# Variants of a minibinder against a DUF3622 domain-containing protein

The target is a DUF3622 domain-containing protein from Gammaproteobacteria.

Target sequence (possibly one domain of the protein): MAQGKKYDIRVTENDGSWTAEIVRKISTRKTKVTKRQDGFGSEAEAQSWGEETLNSFLQQQVERNQRKAAQRTEREAQALRQAAKAEQKRAERAAAAETDDADYDDYDDEYDD

Starting binder sequence: SEKKIKKKIKKLFAKGFKDALKRAKDDPGKLREALDEGLDEARDFAHKNHPEAFEIINEFINELKLKDTPKEMIEAGEDLREELNELLDQ

The two are predicted to dock like this:
């Protein structure tokens, strides 16, 4: 993504009190405030809070995304194992049909629907 | 099949969001976790089929840690649902 910064920090003053906002860029001209904290006594305090909060969030975002990707991979692996198990059972029914017995169709695919 | 993909994303999000709210009704402290878990299927399906929708859903889930109250999380989820519908109804 050419715009590597999806989030930014905005610090404003109102009546001697400072507010920090973490904003997400929605488009070139549009932002959305994701987190807001007011009541800082200085610009430096508001900026420092914004930087610390954003950095912590971004680091945790990477960790969460990695964890979710691993969970997705595990679910896909489990789905492949279930599909292989179902195919093996289908082959066993076909082999059993060669010898004369029909398989029970209803006892082994509980959650395929 | 683009229409079917869009319809399924909206369905999965609506179901996951509703189920998370129901699951956390008696334990508001678990709402963040319930939303994270409840929206996994919508996120995974969008990841494979609609990258722009995936980005919106994934950002919402990640931003939940920045919300302090269940009310903020619910409002953000309703805003996302609206944003998602606008994206998908193009």
């Amino acid at each position: 993504m050419a715009q590597g910064k999806k989030y930014d920090i905005r610090v404003t003053e109102n009546d001697g009190s400072w507010t920090a906002e973490i904003v997400r860029k929605i488009s070139t001209r549009k932002t959305k405030v994701t987190k807001r904290q007011d009541g800082f006594g200085s610009e430096a305090e508001a900026q420092s809070w914004g930087e610390e909060t954003l950095n912590s969030f971004l680091q945790q975002q990477v960790e969460r995304n990695q964890r979710k990707a691993a969970q997705r991979t595990e679910r896909e692996a489990q789905a492949l194992r279930q599909a292989a198990k179902a195919e093996q059972k289908r082959a066993e029914r076909a082999a059993a049909a060669e010898t004369d017995d029909a398989d029970y169709d209803d006892y082994d695919d509980e959650y395929d629907d | 099949s683009e229409k079917k993909i869009k319809k399924k994303i909206k369905k999965l999000f609506a179901k996951g969001f509703k189920d998370a709210l129901k699951r956390a009704k008696d334990d508001p402290g678990k709402l963040r976790e319930a939303l994270d878990e409840g929206l996994d299927e919508a996120r995974d399906f969008a990841h494979k089929n609609h990258p722009e929708a995936f980005e919106i859903i994934n950002e919402f889930i990640n931003e939940l840690k920045l919300k302090d109250t269940p009310k903020e999380m619910i409002e953000a989820g309703e805003d996302l649902r609206e944003e998602l519908n606008e994206l998908l109804d193009q």

All structures here are computed, and every effect on binding is a prediction rather than a measurement.

Trial 1. N58Q lengthens a side chain in binder helix 3 that hydrogen-bonds to target Asn65. Scored against the target, the variant shows a predicted loss in affinity, so the starting design remains the baseline. No reliable pose emerges, but the extra methylene may carry the amide past its partner.

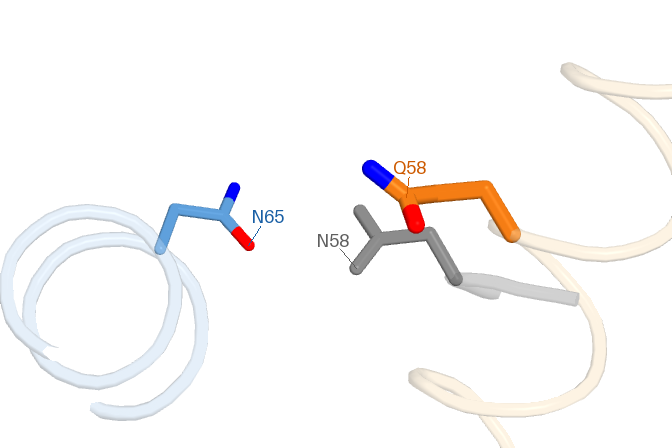
N58Q beside target Asn65, with the old side chain in gray, the new one in orange and the target in blue. These views use one predicted model apiece and draw its polar contacts as dashes; a bond that most other predictions lack is treated as absent in the text.

Trial 2. D40S/I61Y/K65Y replaces binder Asp40, which forms salt bridges with target Lys68 and Arg75; binder Ile61, which grazes target Arg64; and binder Lys65, which packs against and hydrogen-bonds to target Gln60. The combination is predicted to weaken binding. Its placement is uncertain, and lost charge pairing cannot be separated from added aromatic bulk.

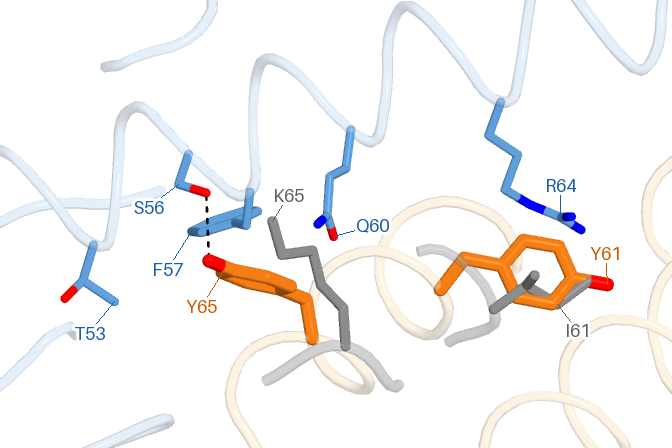
K65Y and I61Y with target Phe57, Gln60 and Arg64.

Trial 3. D44R reverses the charge of a residue in binder helix 2 that pairs with target Arg72 and Arg75. Its computed effect on binding is negative. The new contacts are unresolved, although repulsion between arginines is a likely cause.

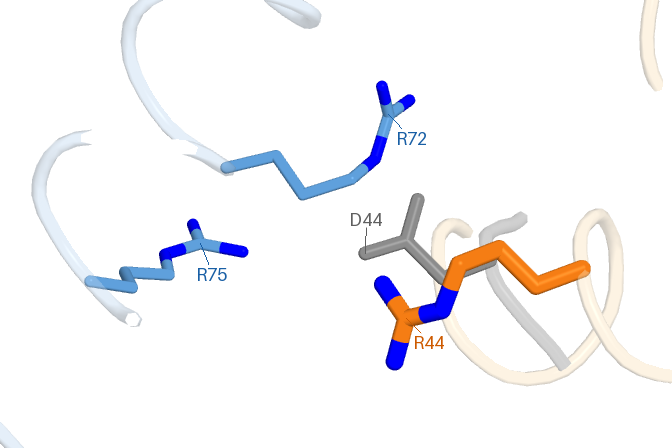
D44R with target Arg72 and Arg75.

Trial 4. E63R alters binder Glu63 in helix 3, which forms a salt bridge with target Arg24, hydrogen-bonds to target Tyr7 and lies against target Tyr7, Thr34 and Phe57. The variant shows a modelled loss in affinity. It cannot be placed reliably, but a positive charge probably sits poorly beside target Arg24.

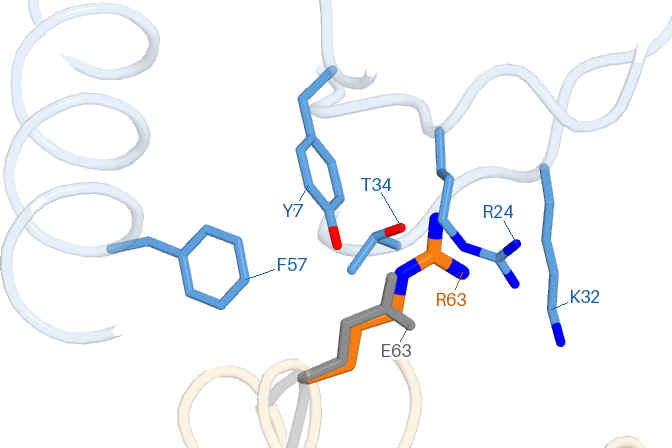
E63R overlaid on the baseline pose, with target Tyr7, Arg24, Thr34 and Phe57.

Trial 5. D36R/H47Y/N58Q changes binder Asp36, paired with target Arg64 and Lys68; binder His47, resting on target Arg72; and binder Asn58, hydrogen-bonded to target Asn65. Together the swaps are expected to weaken binding. No dependable structure results. Charge reversal may contribute, but N58Q is already unfavorable alone, so the other swaps cannot be judged.

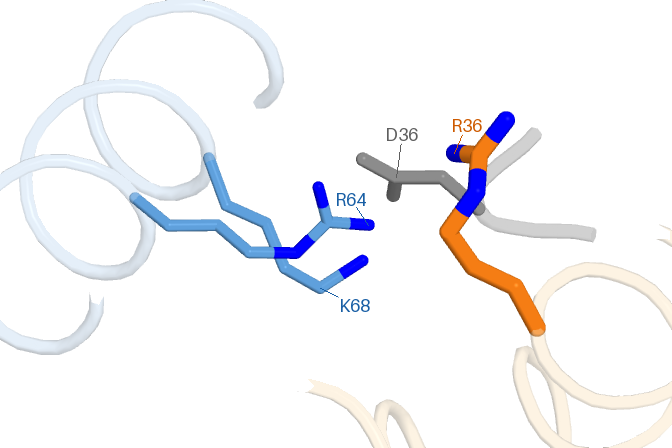
D36R with target Arg64 and Lys68.

Trial 6. K67H replaces a binder loop lysine that hydrogen-bonds to the backbone of target Thr34. The predicted effect on binding is negative. The geometry is uncertain, though the shorter, less flexible histidine may fail to reach that backbone.

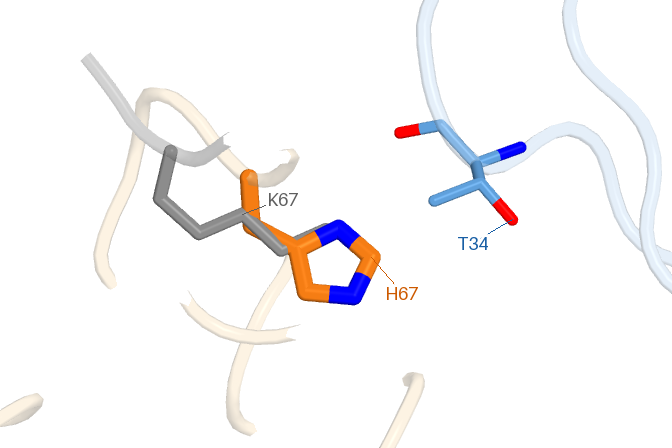
K67H with target Thr34.

Trial 7. L66T shortens binder Leu66, which ends helix 3, nestles against target Thr34, Lys35 and Phe57, and makes a backbone hydrogen bond to that lysine. Scored against the target, the variant has a computed loss in affinity. Its contacts cannot be assigned, but a small, polar, β-branched residue probably covers this patch less well.

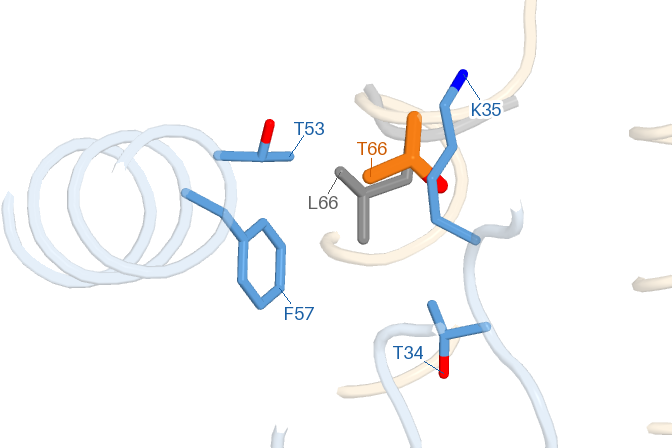
L66T overlaid on the baseline pose, with target Thr34, Lys35, Thr53 and Phe57.

Trial 8. D36Y puts an aromatic ring in binder helix 2 where aspartate pairs with target Arg64 and Lys68. The swap is predicted to weaken binding. The complex is poorly defined; a plausible reason for the loss is that neutral tyrosine cannot replace the salt bridges.

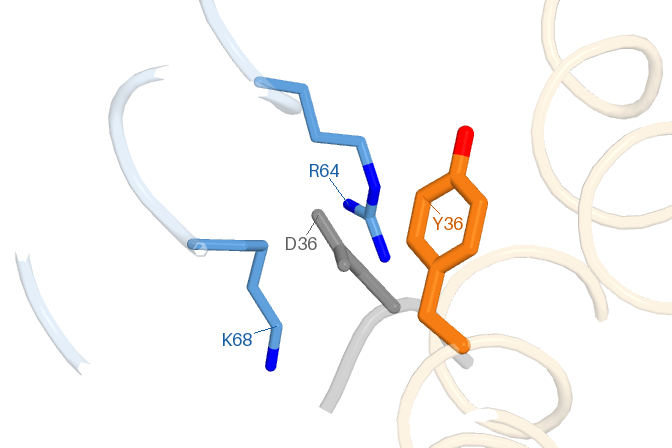
D36Y with target Arg64 and Lys68.

Trial 9. N62I replaces binder Asn62 in helix 3, which lies against target Phe57 and Gln61 and hydrogen-bonds to target Asn65. The modelled effect on binding is negative. No trustworthy pose is available, but isoleucine's side chain cannot hydrogen-bond, which may outweigh any hydrophobic gain.

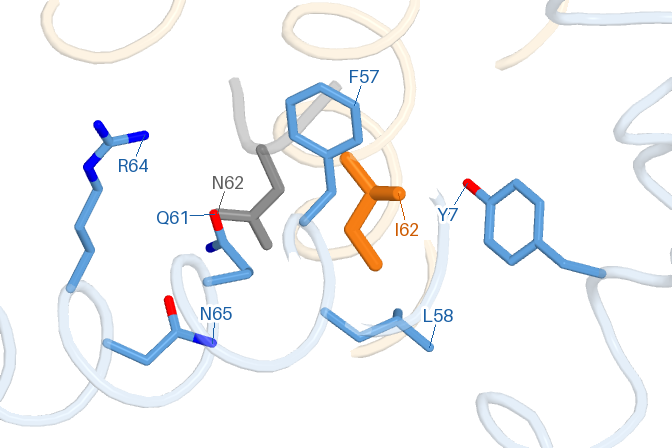
N62I with target Phe57, Gln61 and Asn65.

Trial 10. D44Y removes the binder carboxylate paired with target Arg72 and Arg75. The variant shows a predicted loss in affinity. Its arrangement on the target is unclear, and the bulky ring may give up the salt bridges without supplying a useful substitute.

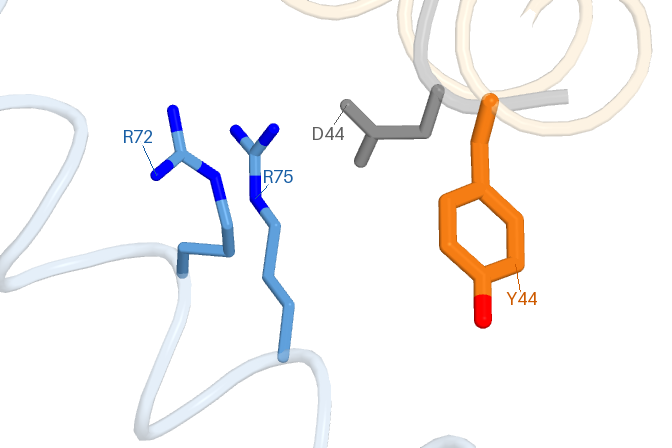
D44Y with target Arg72 and Arg75.

Trial 11. D44N/E63K/L66D alters the binder's pairing with target Arg72 and Arg75, its polar bonds to target Tyr7 and Arg24, and its leucine contact with target Thr34, Lys35 and Phe57. The set is computed to weaken binding. New contacts are undetermined and no swap is isolated, although positive charge at binder position 63 and polarity at 66 echo trials 4 and 7.

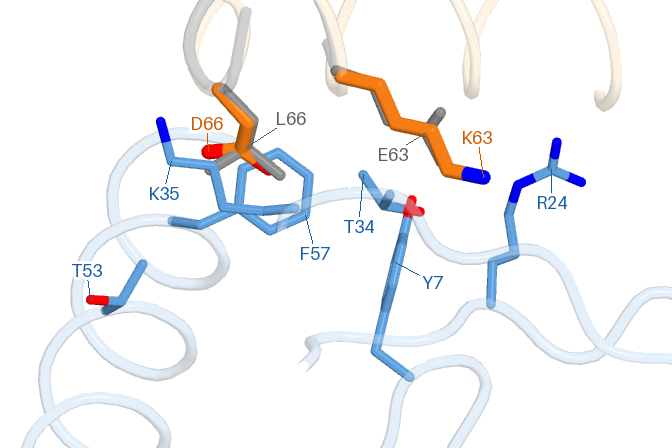
L66D and E63K overlaid on the baseline pose, with target Tyr7, Arg24, Lys35 and Phe57.

Trial 12. E59D shortens an acidic residue in binder helix 3 that forms salt bridges with target Lys6 and Arg24. The predicted effect on binding is positive, and the swap enters the baseline. Binder Asp59 packs against both residues but keeps only the bridge to Lys6, while binder Glu83 now pairs with target Arg24. Binder Leu66 loses its contact with target Thr34. The shorter side chain may allow a better distribution of acids around this basic patch.

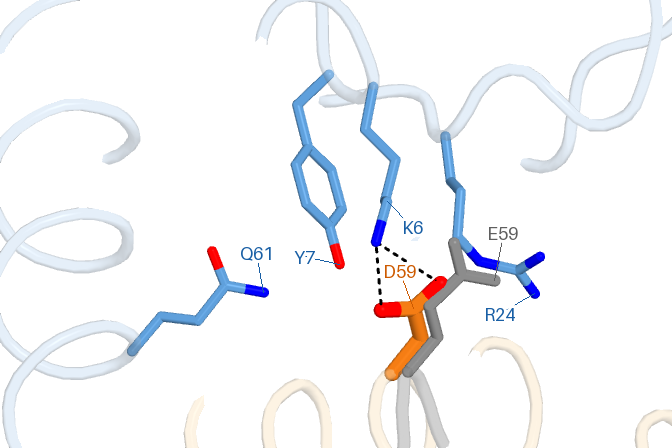
E59D with target Lys6, Tyr7, Arg24 and Gln61.

Trial 13. L66Q introduces an amide where binder Leu66 sits against target Lys35 and Phe57. Scored against the target, the variant shows a large predicted loss in affinity. No reliable pose is found, but alongside L66T the result suggests that this site needs a nonpolar side chain.

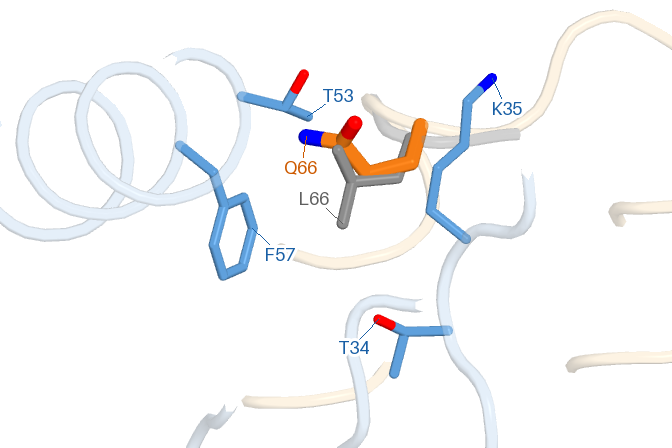
L66Q overlaid on the baseline pose, with target Thr34, Lys35, Thr53 and Phe57.

Trial 14. E63I removes the binder glutamate that bonds to target Tyr7 and Arg24 and touches target Thr34 and Phe57. The swap has essentially no effect on predicted binding and is not kept. Binder Ile63 contacts only target Thr34, while binder Asp59 gains a salt bridge to target Arg24 and binder Leu66 returns to target Thr34. These adjustments may compensate, so that losing the negative charge is tolerated here although reversing it is unfavorable in trial 4.

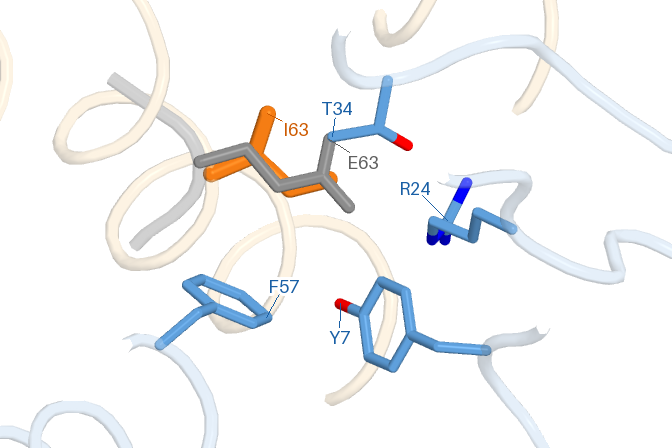
E63I with target Tyr7, Arg24, Thr34 and Phe57.

Trial 15. I61L moves the branch point of a side chain in binder helix 3 that only brushes target Arg64. The computed effect on binding is positive, making E59D/I61L the baseline. Binder Leu61 is just as marginal a contact, binder Arg43 now lies near the like-charged target Arg64, and binder Glu83 loses its bridge to target Arg24. The contacts do not explain the gain; leucine's greater helix propensity might.

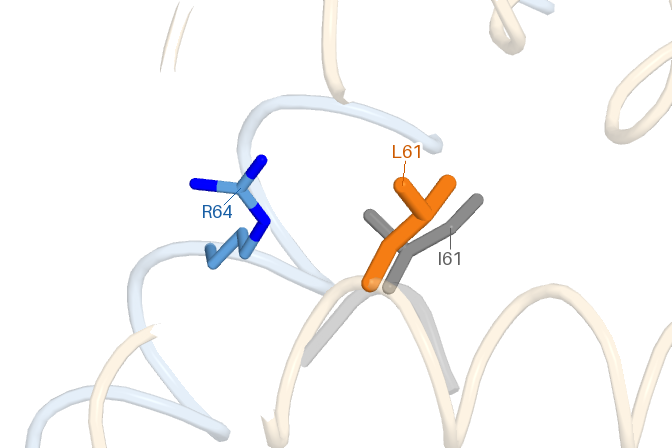
I61L with target Arg64.

Trial 16. R43E/D44Q/L80Y changes binder Arg43, close to target Arg64, Lys68 and Arg72; binder Asp44, paired with target Arg72 and Arg75; and binder Leu80 in helix 4, which has no persistent target contact. The combination is predicted to improve binding, and all three swaps join the baseline. Binder Glu43 forms a salt bridge with target Arg64, while binder Gln44 and Tyr80 hydrogen-bond to and pack against target Arg72 and Arg24, respectively. Binder Leu61 settles onto target Arg64. Target Arg24 regains its bridge to binder Glu83 but loses packing with binder Glu63. Turning repulsion into attraction and extending the interface could both help, but no single swap can be credited.

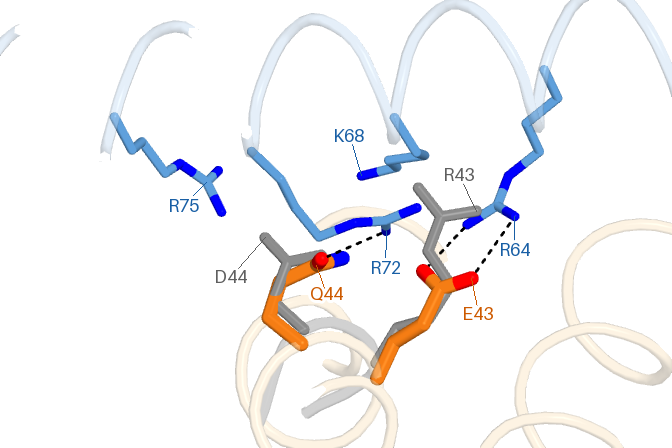
R43E and D44Q with target Arg64, Lys68, Arg72 and Arg75.

Trial 17. E55S trims a glutamate in binder helix 3 that pairs with target Lys6. The variant shows about the same modelled affinity, and the baseline stands. Binder Ser55 scarcely reaches that lysine, and binder Asp59 loses the bridge it makes to target Arg24 in the current baseline. These pairings may add little net energy, as is common for surface salt bridges.

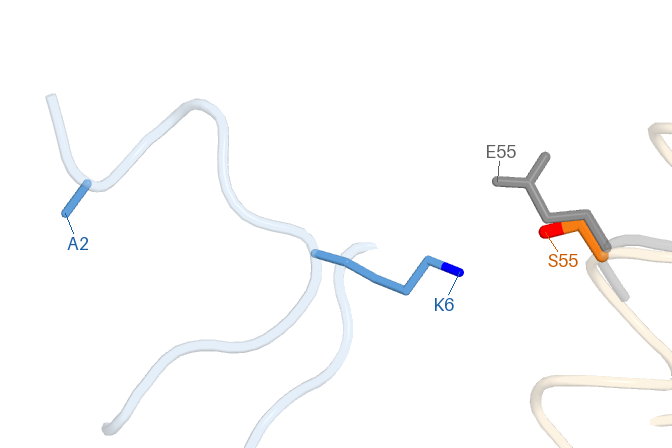
E55S with target Ala2 and Lys6.

Trial 18. A34L enlarges a residue in binder helix 2 that makes no lasting contact with the target. The swap has no appreciable effect on computed binding and is not carried forward. Binder Leu34 likewise stays off the interface, which probably accounts for the result.

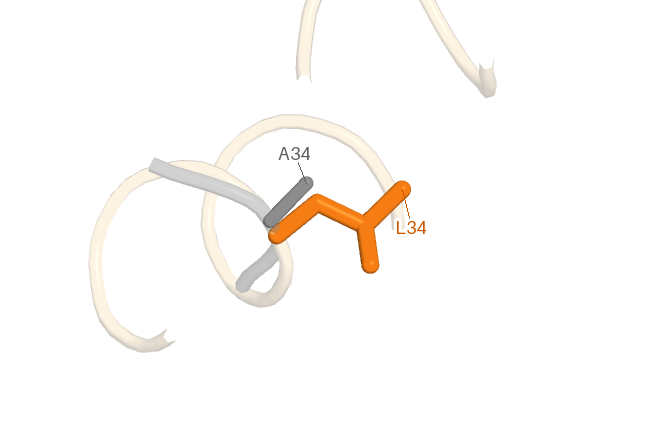
A34L, with no target residue near enough to be drawn.

Trial 19. F54M/L61Y/D68S replaces binder Phe54, which grazes target Arg72; binder Leu61, which rests on target Arg64; and binder loop residue Asp68, which pairs with target Lys35. The predicted effect on binding is strongly negative. Binder Met54 has no steady contact, binder Tyr61 still lies on target Arg64, and binder Ser68 hardly reaches target Lys35. Binder Asn58 gains a hydrogen bond to target Arg64, while binder Glu63 leaves target Tyr7 and Phe57 and packs against target Thr34. The lost salt bridge or a shift caused by tyrosine's bulk may be responsible, but the swaps are not tested separately.

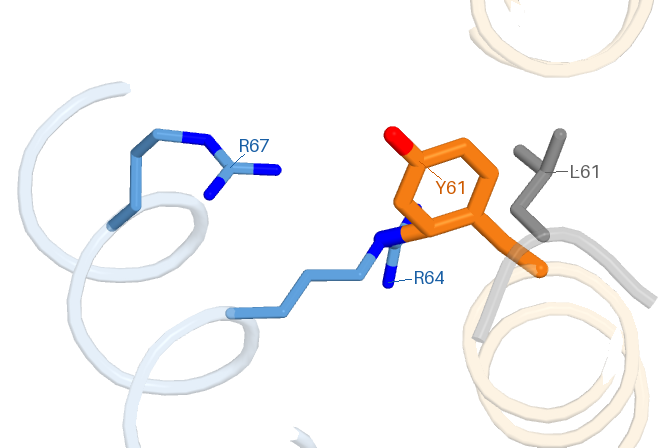
L61Y with target Arg64 and Arg67.

The best design overall is that of trial 16, which carries R43E/D44Q/E59D/I61L/L80Y. It is predicted to bind far better than the starting design, and its interface is modelled with confidence.

Final binder sequence: SEKKIKKKIKKLFAKGFKDALKRAKDDPGKLREALDEGLDEAEQFAHKNHPEAFEIINDFLNELKLKDTPKEMIEAGEDYREELNELLDQ

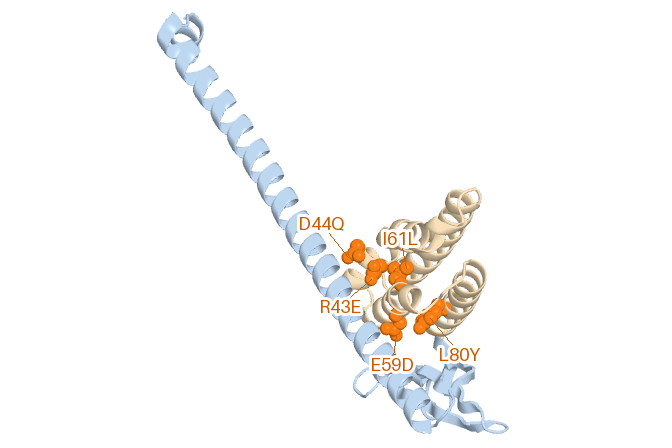
The final complex, with the target in pale blue, the binder in pale orange and the side chains that differ from the start as orange spheres.

The predictions favor a largely acidic binder face against the target's basic helix. Binder Asp36, Asp40 and Glu43 pair with the cluster of target Arg64, Lys68 and Arg75, while binder Gln44 and His47 lie against target Arg72. Binder position 44 accommodates aspartate or, alongside R43E and L80Y, glutamine. Around the target's strands, binder Asp59 meets target Lys6 and Arg24 and is preferred to glutamate. Binder Tyr80 and Glu83 also engage that arginine, and binder Asp68 and Asp79 pair with target Lys35 and Lys32, respectively, though none of these four is tested alone.

Along binder helix 3 and the following loop, the predictions favor leucine at 66 against target Lys35 and Phe57, asparagines at 58 and 62 for hydrogen bonding to target Asn65, leucine at 61 and lysine at 67. Binder Glu55 and Glu63 can each give up their charge, to serine and isoleucine respectively, with little predicted change. The changes to avoid in the binder are a polar residue at 66, a positive charge at 44 or 63, and tyrosine at 36 or 44. Tyrosine at 61 is also suspect, although it appears only in combination with other swaps.